Substitutions in a minibinder against an Aha1-like protein

The target was the Activator of Hsp90 ATPase homologue 1/2-like C-terminal domain-containing protein from Carnobacteriaceae.

Target sequence: MLAEIKRSNDETVAEFHRDFPYPIEEVWTMLTDNDHLVKWFSELKIQELTEGGKLLFDMGNGSYEEMTITEVKIPTVWEFTWDENLIRFNLSENAEGTHLVLKEYMKEVTEHTARDIAGWHVCLDVISLLLANKTIENRQDKWEKVYPEYKKQLTK

Starting minibinder sequence: MSLEEAIEKLEELIEEAKEDLSEEKLKEMLQEVFNEFNKKQKLMILTFRMRYPGVNVVDFLLEHPEKFMHFAEYYKEEFLEIFKKYLKKFR

Backbone model:
């Protein structure tokens, strides 16, 4: 399911909604435990899961970028900086399991923004597969399918 | 410059670097290229890593220069200038 993109004068928010038929604690562990996180985003490592803690990103050349964790409420909220943007996960329980909302708050839309949103879309797809104990296949192709849709939405 | 022209220039620069440098020096040079590029274009590399998880960016550039340049399309001229700078320094 594609994100909803909400634009105003001062910001743009990409908002994803996903439903997982699993307990909230299982979904939370998939997001925030480093042994699970590495499976859907291998470059990320949580140094300390607390407000003001660091999220480390392996830049692929021996250096790391530090993101700041801006809010944590276990097992429902995880928020952190992402370059000049903000990423927020919200989990809530429902009758079928867990509802996840992922928001990216952006002050500026650039030519690269659609690639970033497509990246998060694919991360959520991979999380769904991992929770279902399914093989991660065609990750490259998933991005290629959704990127044009986000590019189209952002150029309108 | 067009994306196709940028891909052709990148491929030419890679071949030129392979002729002038050992494999070890080529990879060292490309690490320096990415050191500089990553500092300038952090969001691009963050999203590249989401698209191609777990890859070495230097190896990916050498194996799939066309795919890299497609992903970095809006920064193609900057990347090529950084590449040229370090090729001149290392040769």
């Amino acid at each position: 399911m594609l994100a909803e993109i909400k634009r105003s004068n001062d910001e743009t928010v990409a908002e994803f909604h996903r439903d997982f038929p699993y307990p909230i604690e299982e979904v939370w562990t998939m997001l925030t435990d480093n042994d699970h996180l590495v499976k859907w985003f291998s470059e990320l490592k949580i140094q300390e899961l607390t407000e003001g803690g660091k999220l480390l990103f392996d830049m692929g050349n021996g250096s790391y970028e530090e993101m700041t964790i801006t809010e944590v409420k276990i097992p429902t909220v995880w928020e952190f900086t992402w370059d000049e943007n903000l990423i927020r996960f919200n989990l809530s329980e429902n009758a079928e399991g867990t509802h996840l909302v992922l928001k990216e708050y952006m002050k500026e839309v650039t030519e690269h923004t659609a690639r970033d949103i497509a990246g998060w879309h694919v991360c959520l797809d991979v999380i769904s597969l991992l929770l279902a104990n399914k093989t991660i296949e065609n990750r490259q192709d998933k991005w290629e399918k959704v990127y044009p849709e986000y590019k189209k939405q952002l150029t309108k | 410059m067009s994306l196709e022209e940028a891909i052709e220039k990148l491929e030419e620069l890679i071949e030129e670097a392979k002729e002038d440098l050992s494999e070890e020096k080529l990879k060292e040079m490309l690490q320096e290229v990415f050191n500089e590029f990553n500092k300038k274009q952090k969001l691009m590399i963050l999203t590249f890593r989401m698209r191609y998880p777990g890859v070495n960016v230097v190896d990916f550039l050498l194996e799939h220069p066309e795919k890299f340049m497609h992903f970095a399309e809006y920064y193609k001229e900057e990347f090529l200038e950084i590449f040229k700078k370090y090729l001149k320094k290392f040769r």

All structures described here were predicted by computer, and each outcome was calculated from the modelled interface rather than measured.

The first mutant, M50G, was less likely to bind than the starting design, by the model. M50, in the binder's third helix, had lain against target residues F41, W82, D116, G119 and W120, and with glycine there the binder could not be placed reliably. Removing the side chain probably left this largely aromatic pocket empty.

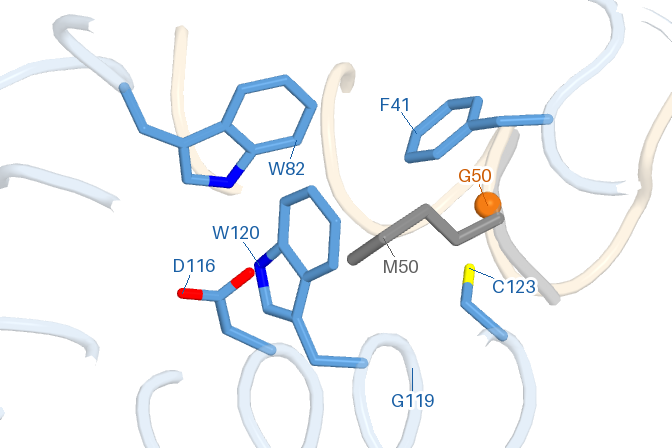
M50G is shown with the old side chain in gray, the new residue in orange, and target residues including F41, W82 and W120 in blue. Only one of the repeated predictions is pictured each time, with dashes for its possible hydrogen bonds; only those that persist from model to model count as bonds in the text.

Y52N greatly reduced predicted binding. Binder Y52, in the loop after helix 3, had rested on target Q140, whereas the mutant gave no dependable complex. Asparagine may be too short to replace the broad surface of the ring, which could also have supported the loop.

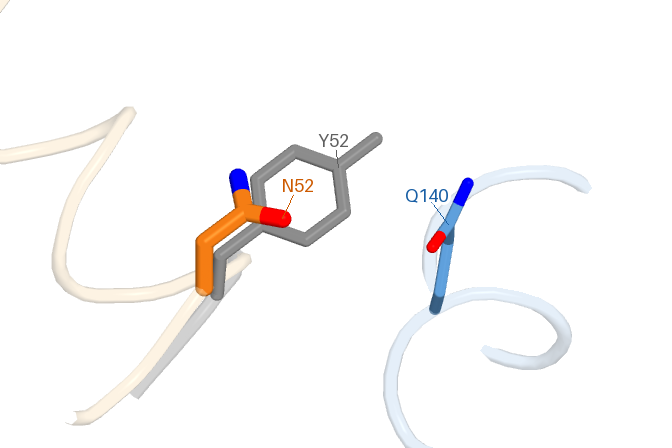
Y52N is shown beside target Q140.

With M50I, the modelled interaction became much weaker. The methionine's fit among target F41, W82 and W120 gave way to an uncertain binding arrangement. Isoleucine is also hydrophobic but branches close to the backbone, so this result and the glycine one together suggested a need for a long, flexible side chain.

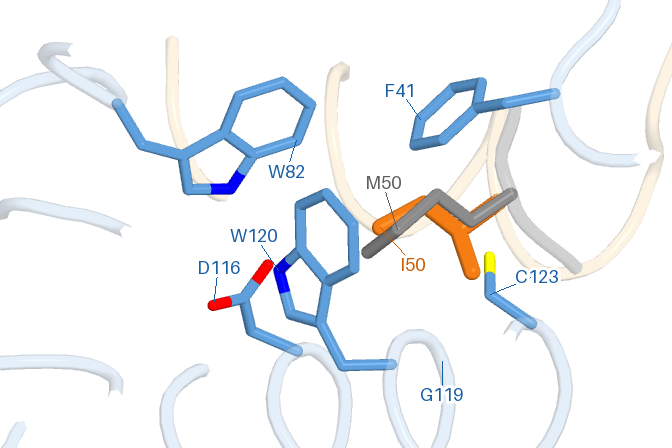
M50I is shown among target F41, W82, D116, G119, W120 and C123.

The predicted effect of L43G was negative. In binder helix 3, L43 had contacted target D83, H112 and D116, and without it the model did not settle on a complex. Glycine offers almost no packing surface and tends to loosen helices, and either could have contributed.

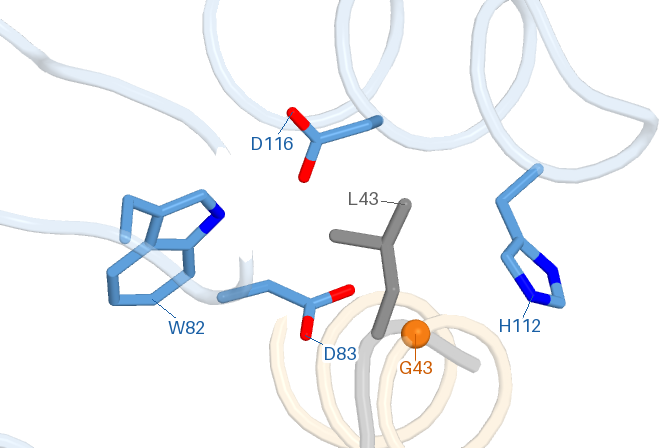
L43G is shown with target W82, D83, H112 and D116.

Y75M was expected to be a weaker binder. The tyrosine, in the binder loop after helix 5, had leaned on target H112; the methionine's contacts could not be established. A flat aromatic ring may suit the histidine better than a flexible chain does.

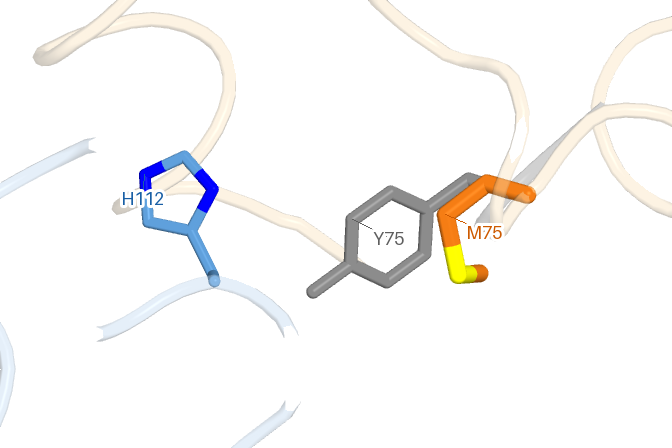
Y75M is shown next to target H112.

R51M left predicted binding essentially unchanged. At the end of binder helix 3, methionine kept the arginine's contact with target W143 but lost its salt bridge to target E144. Elsewhere, binder T47 gained a hydrogen bond to target D116, while some contacts with target D58, M59 and G60 disappeared. The salt bridge thus appeared dispensable, and the starting design remained the current lead.

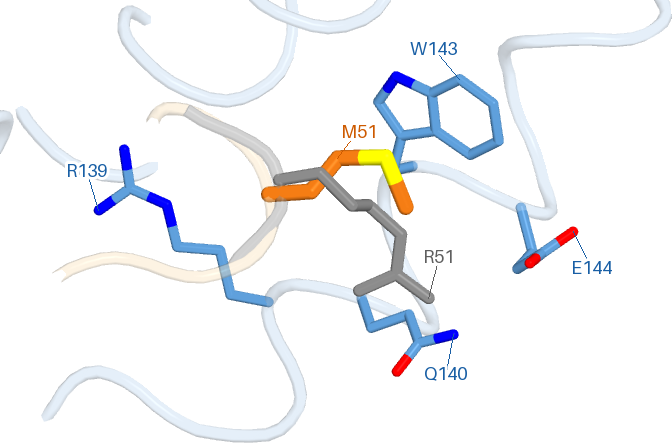
R51M is shown with target R139, Q140, W143 and E144.

M44Q made the design far less likely to bind, by the model. M44 in binder helix 3 had sat against target H112, and no trustworthy complex emerged with glutamine. The two side chains are similar in length, which suggested that the nonpolar character of methionine mattered.

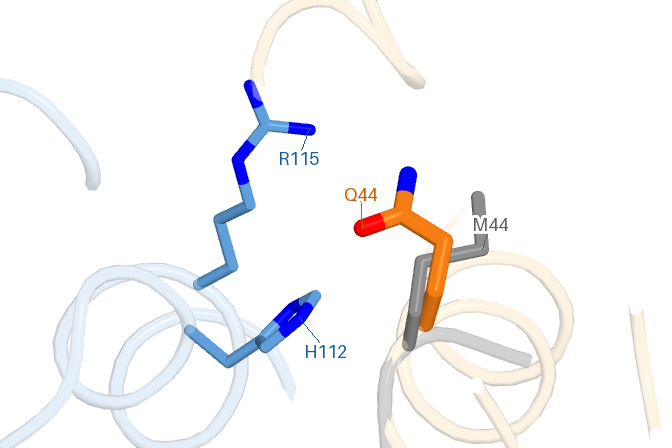
M44Q is shown near target H112 and R115.

E73R had a strongly negative predicted effect. Binder E73, in the loop after helix 5, had formed a salt bridge with target R115, and the charge reversal left the binder's placement in doubt. An attraction had probably been exchanged for repulsion between two arginines.

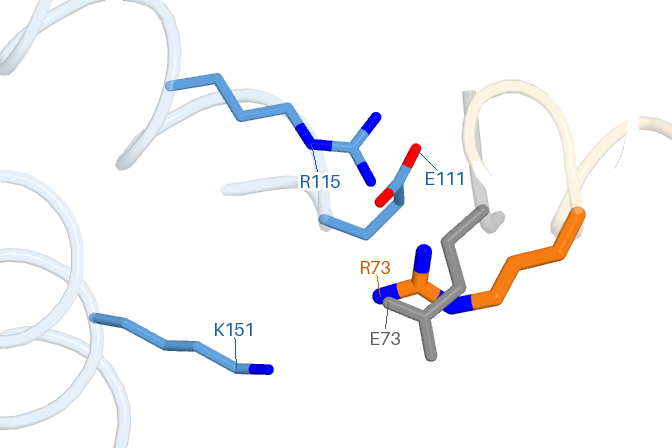
E73R is shown with target E111, R115 and K151.

F71L weakened the modelled interaction. From binder helix 5, F71 had reached target H112, R115 and W143, but the leucine mutant had no well-defined binding position. Leucine may have been a poor partner for these residues because it can neither stack like a ring nor form side-chain hydrogen bonds.

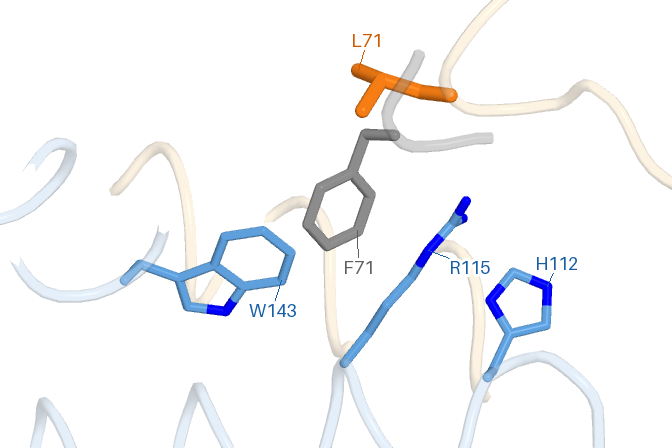
F71L is shown facing target H112, R115 and W143.

P53L was about as likely to bind as the current lead, by the model. In the binder loop after helix 3, leucine kept the proline's contact with target R139 and added one with target F41, while binder V57 lost touch with target G60. Gain and loss may have cancelled, and the substitution was not kept.

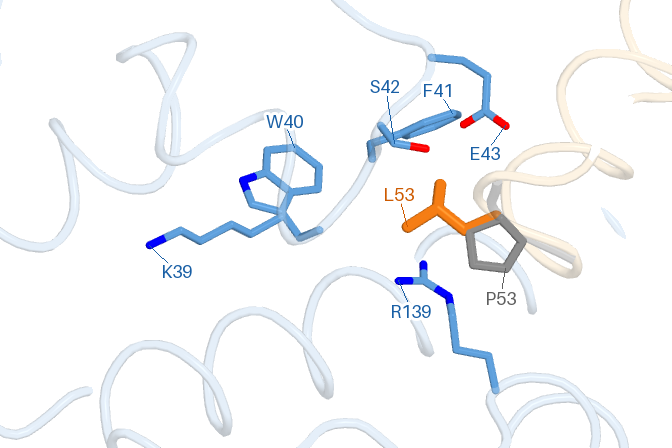
P53L is shown with target K39 through E43 and R139.

Predicted binding was reduced by K42Y. The lysine in binder helix 3 had lain along target E65 and formed a salt bridge with it, whereas the tyrosine complex was too uncertain to interpret. Loss of the charge pair was a plausible cause, although the ring's bulk could also have interfered.

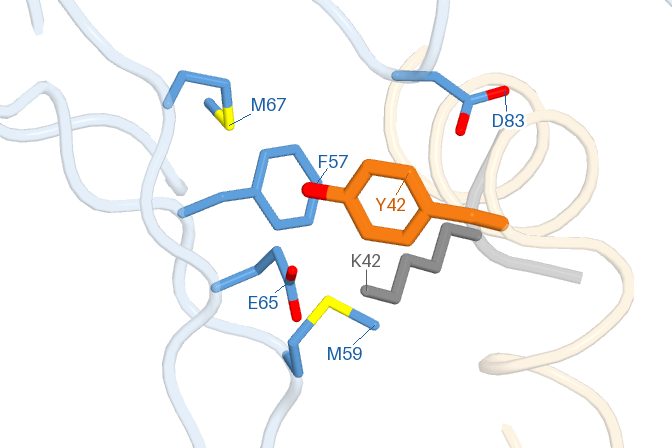
K42Y is shown with target F57, M59, E65, M67 and D83.

F71Q improved predicted binding, and this mutant became the current lead. The contacts did not readily explain why. Glutamine only grazed target H112 and R115 and no longer reached W143, binder L43 lost its contact with target D116, and binder R51 came near the like charge of target R115. Given the leucine result, a smaller side chain was not sufficient, so polarity may have helped at this helix 5 position.

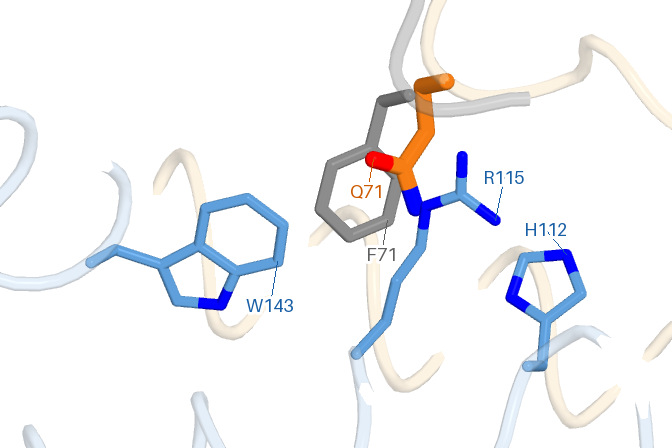
F71Q is shown with target H112, R115 and W143.

Added to the current lead, I45V had a neutral predicted effect and was not retained. In binder helix 3, valine touched target M59 as isoleucine had, although binder R49 lost its interactions with target D58 and M59. The smaller hydrophobic side chain seemed adequate here.

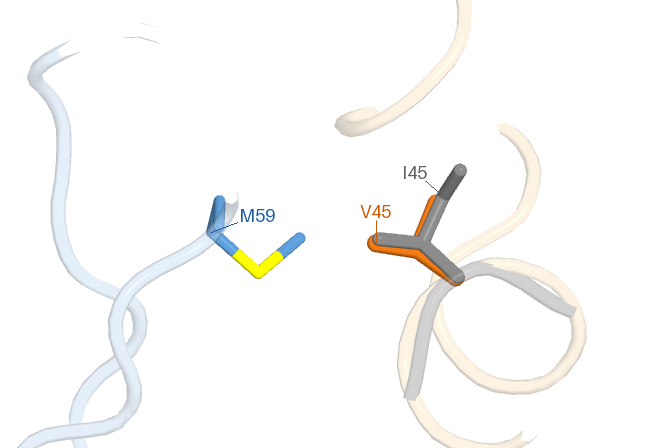
I45V is shown against target M59.

M50I, now made alongside F71Q, was expected to be a much weaker binder than the current lead. Binder M50 had nestled among target F41, W82, G119 and W120, and isoleucine again yielded no credible complex. The repeat supported the inference that this pocket selects for shape as well as hydrophobicity.

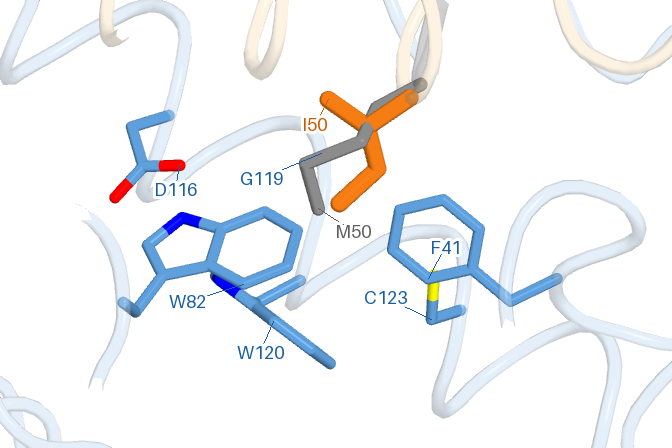
M50I is shown with target residues including F41, W82, G119 and W120.

The modelled interaction grew stronger with Q31N. In binder helix 2, Q31 had made only glancing contact with target N61, whereas N31 hydrogen-bonded to it through the binder's backbone. The shorter side chain may have allowed the main chain a better approach. The current lead became Q31N+F71Q.

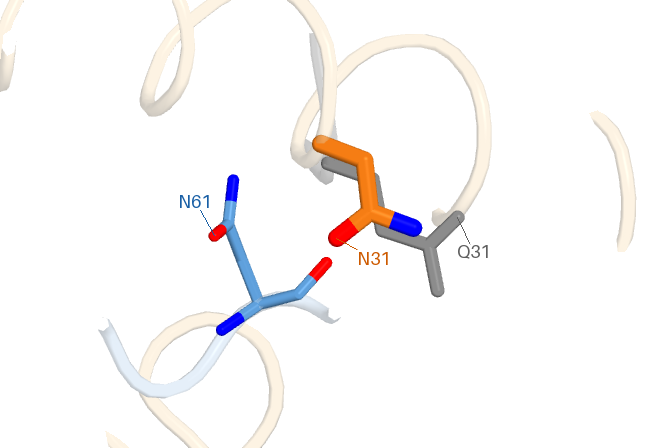
Q31N is shown beside target N61.

N38H made no appreciable difference to predicted binding and was not carried forward. Both side chains, projecting from binder helix 2, rested against target M59. The histidine ring apparently added nothing to a contact that asparagine already supplied.

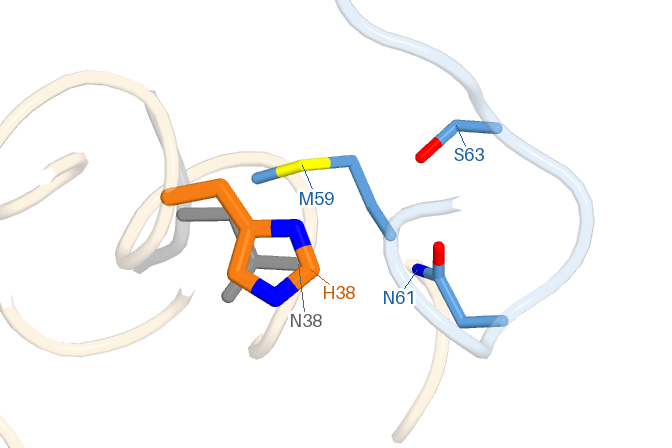
N38H is shown with target M59, N61 and S63.

H70D greatly improved predicted binding. The histidine in binder helix 5 had scarcely reached target R115, but aspartate engaged it through both a salt bridge and a hydrogen bond from the binder's backbone. Binder E73 also regained its salt bridge to that arginine, while binder F34 lost contact with target N61. Two carboxylates around one positive side chain probably accounted for the gain, in keeping with the E73R result. H70D joined the current lead.

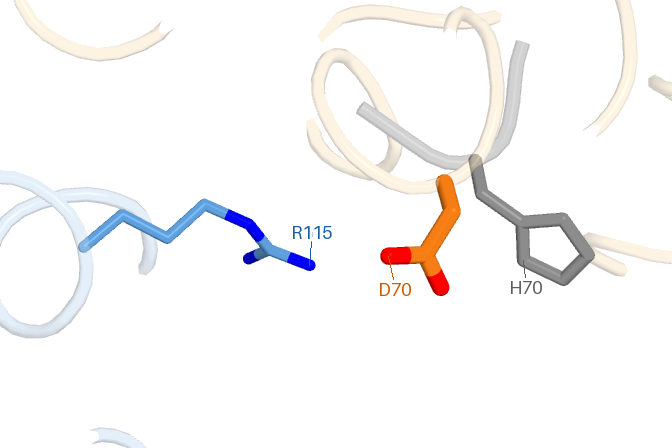
H70D is shown next to target R115.

With L43Y, the modelled interaction stayed about as strong. Tyrosine preserved this helix 3 position's contacts with target D83, H112 and D116, reached T113 and hydrogen-bonded to D116. Binder F34, R49 and Q71 gained interactions with target N61, G60 and R115, respectively, but binder D70 lost its salt bridge to target R115. That loss may have offset the additions, and leucine was retained.

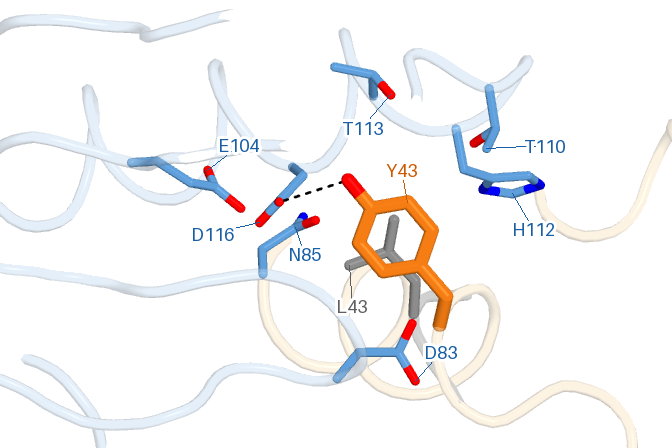
L43Y is shown with target residues including D83, H112, T113 and D116.

The best design of the series was Q31N+H70D+F71Q. By the model, it was far more likely to bind than the starting design, and its interface was predicted with confidence.

Final sequence: MSLEEAIEKLEELIEEAKEDLSEEKLKEMLNEVFNEFNKKQKLMILTFRMRYPGVNVVDFLLEHPEKFMDQAEYYKEEFLEIFKKYLKKFR

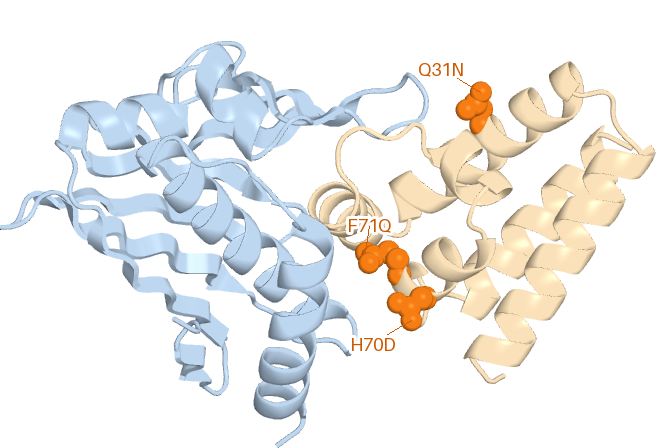
The whole final complex is shown with the target in pale blue, the binder in pale orange, and the side chains of Q31N+H70D+F71Q as orange spheres.

Overall, the predictions favored an interface built on binder helix 3. They called for a long, unbranched methionine at position 50 in the pocket lined by target F41, W82 and W120, a nonpolar side chain at 44 against target H112, a sizeable one such as leucine or tyrosine at 43, and lysine at 42 opposite target E65. Binder L46, T47 and R49 also lay in the interface but were not varied. In the binder's loops, tyrosine was preferred at 52 and 75. Around target R115, the predictions favored acidic residues at binder positions 70 and 73 and glutamine at 71, while near target N61 they favored asparagine at binder position 31.

Binder positions 38, 45, 51 and 53 tolerated the substitutions tried, without predicted benefit. The changes to avoid, by the model, were glycine at 43 or 50, isoleucine at 50, a polar amide at 44 or 52, tyrosine at 42, leucine at 71, methionine at 75 and a positive charge at 73.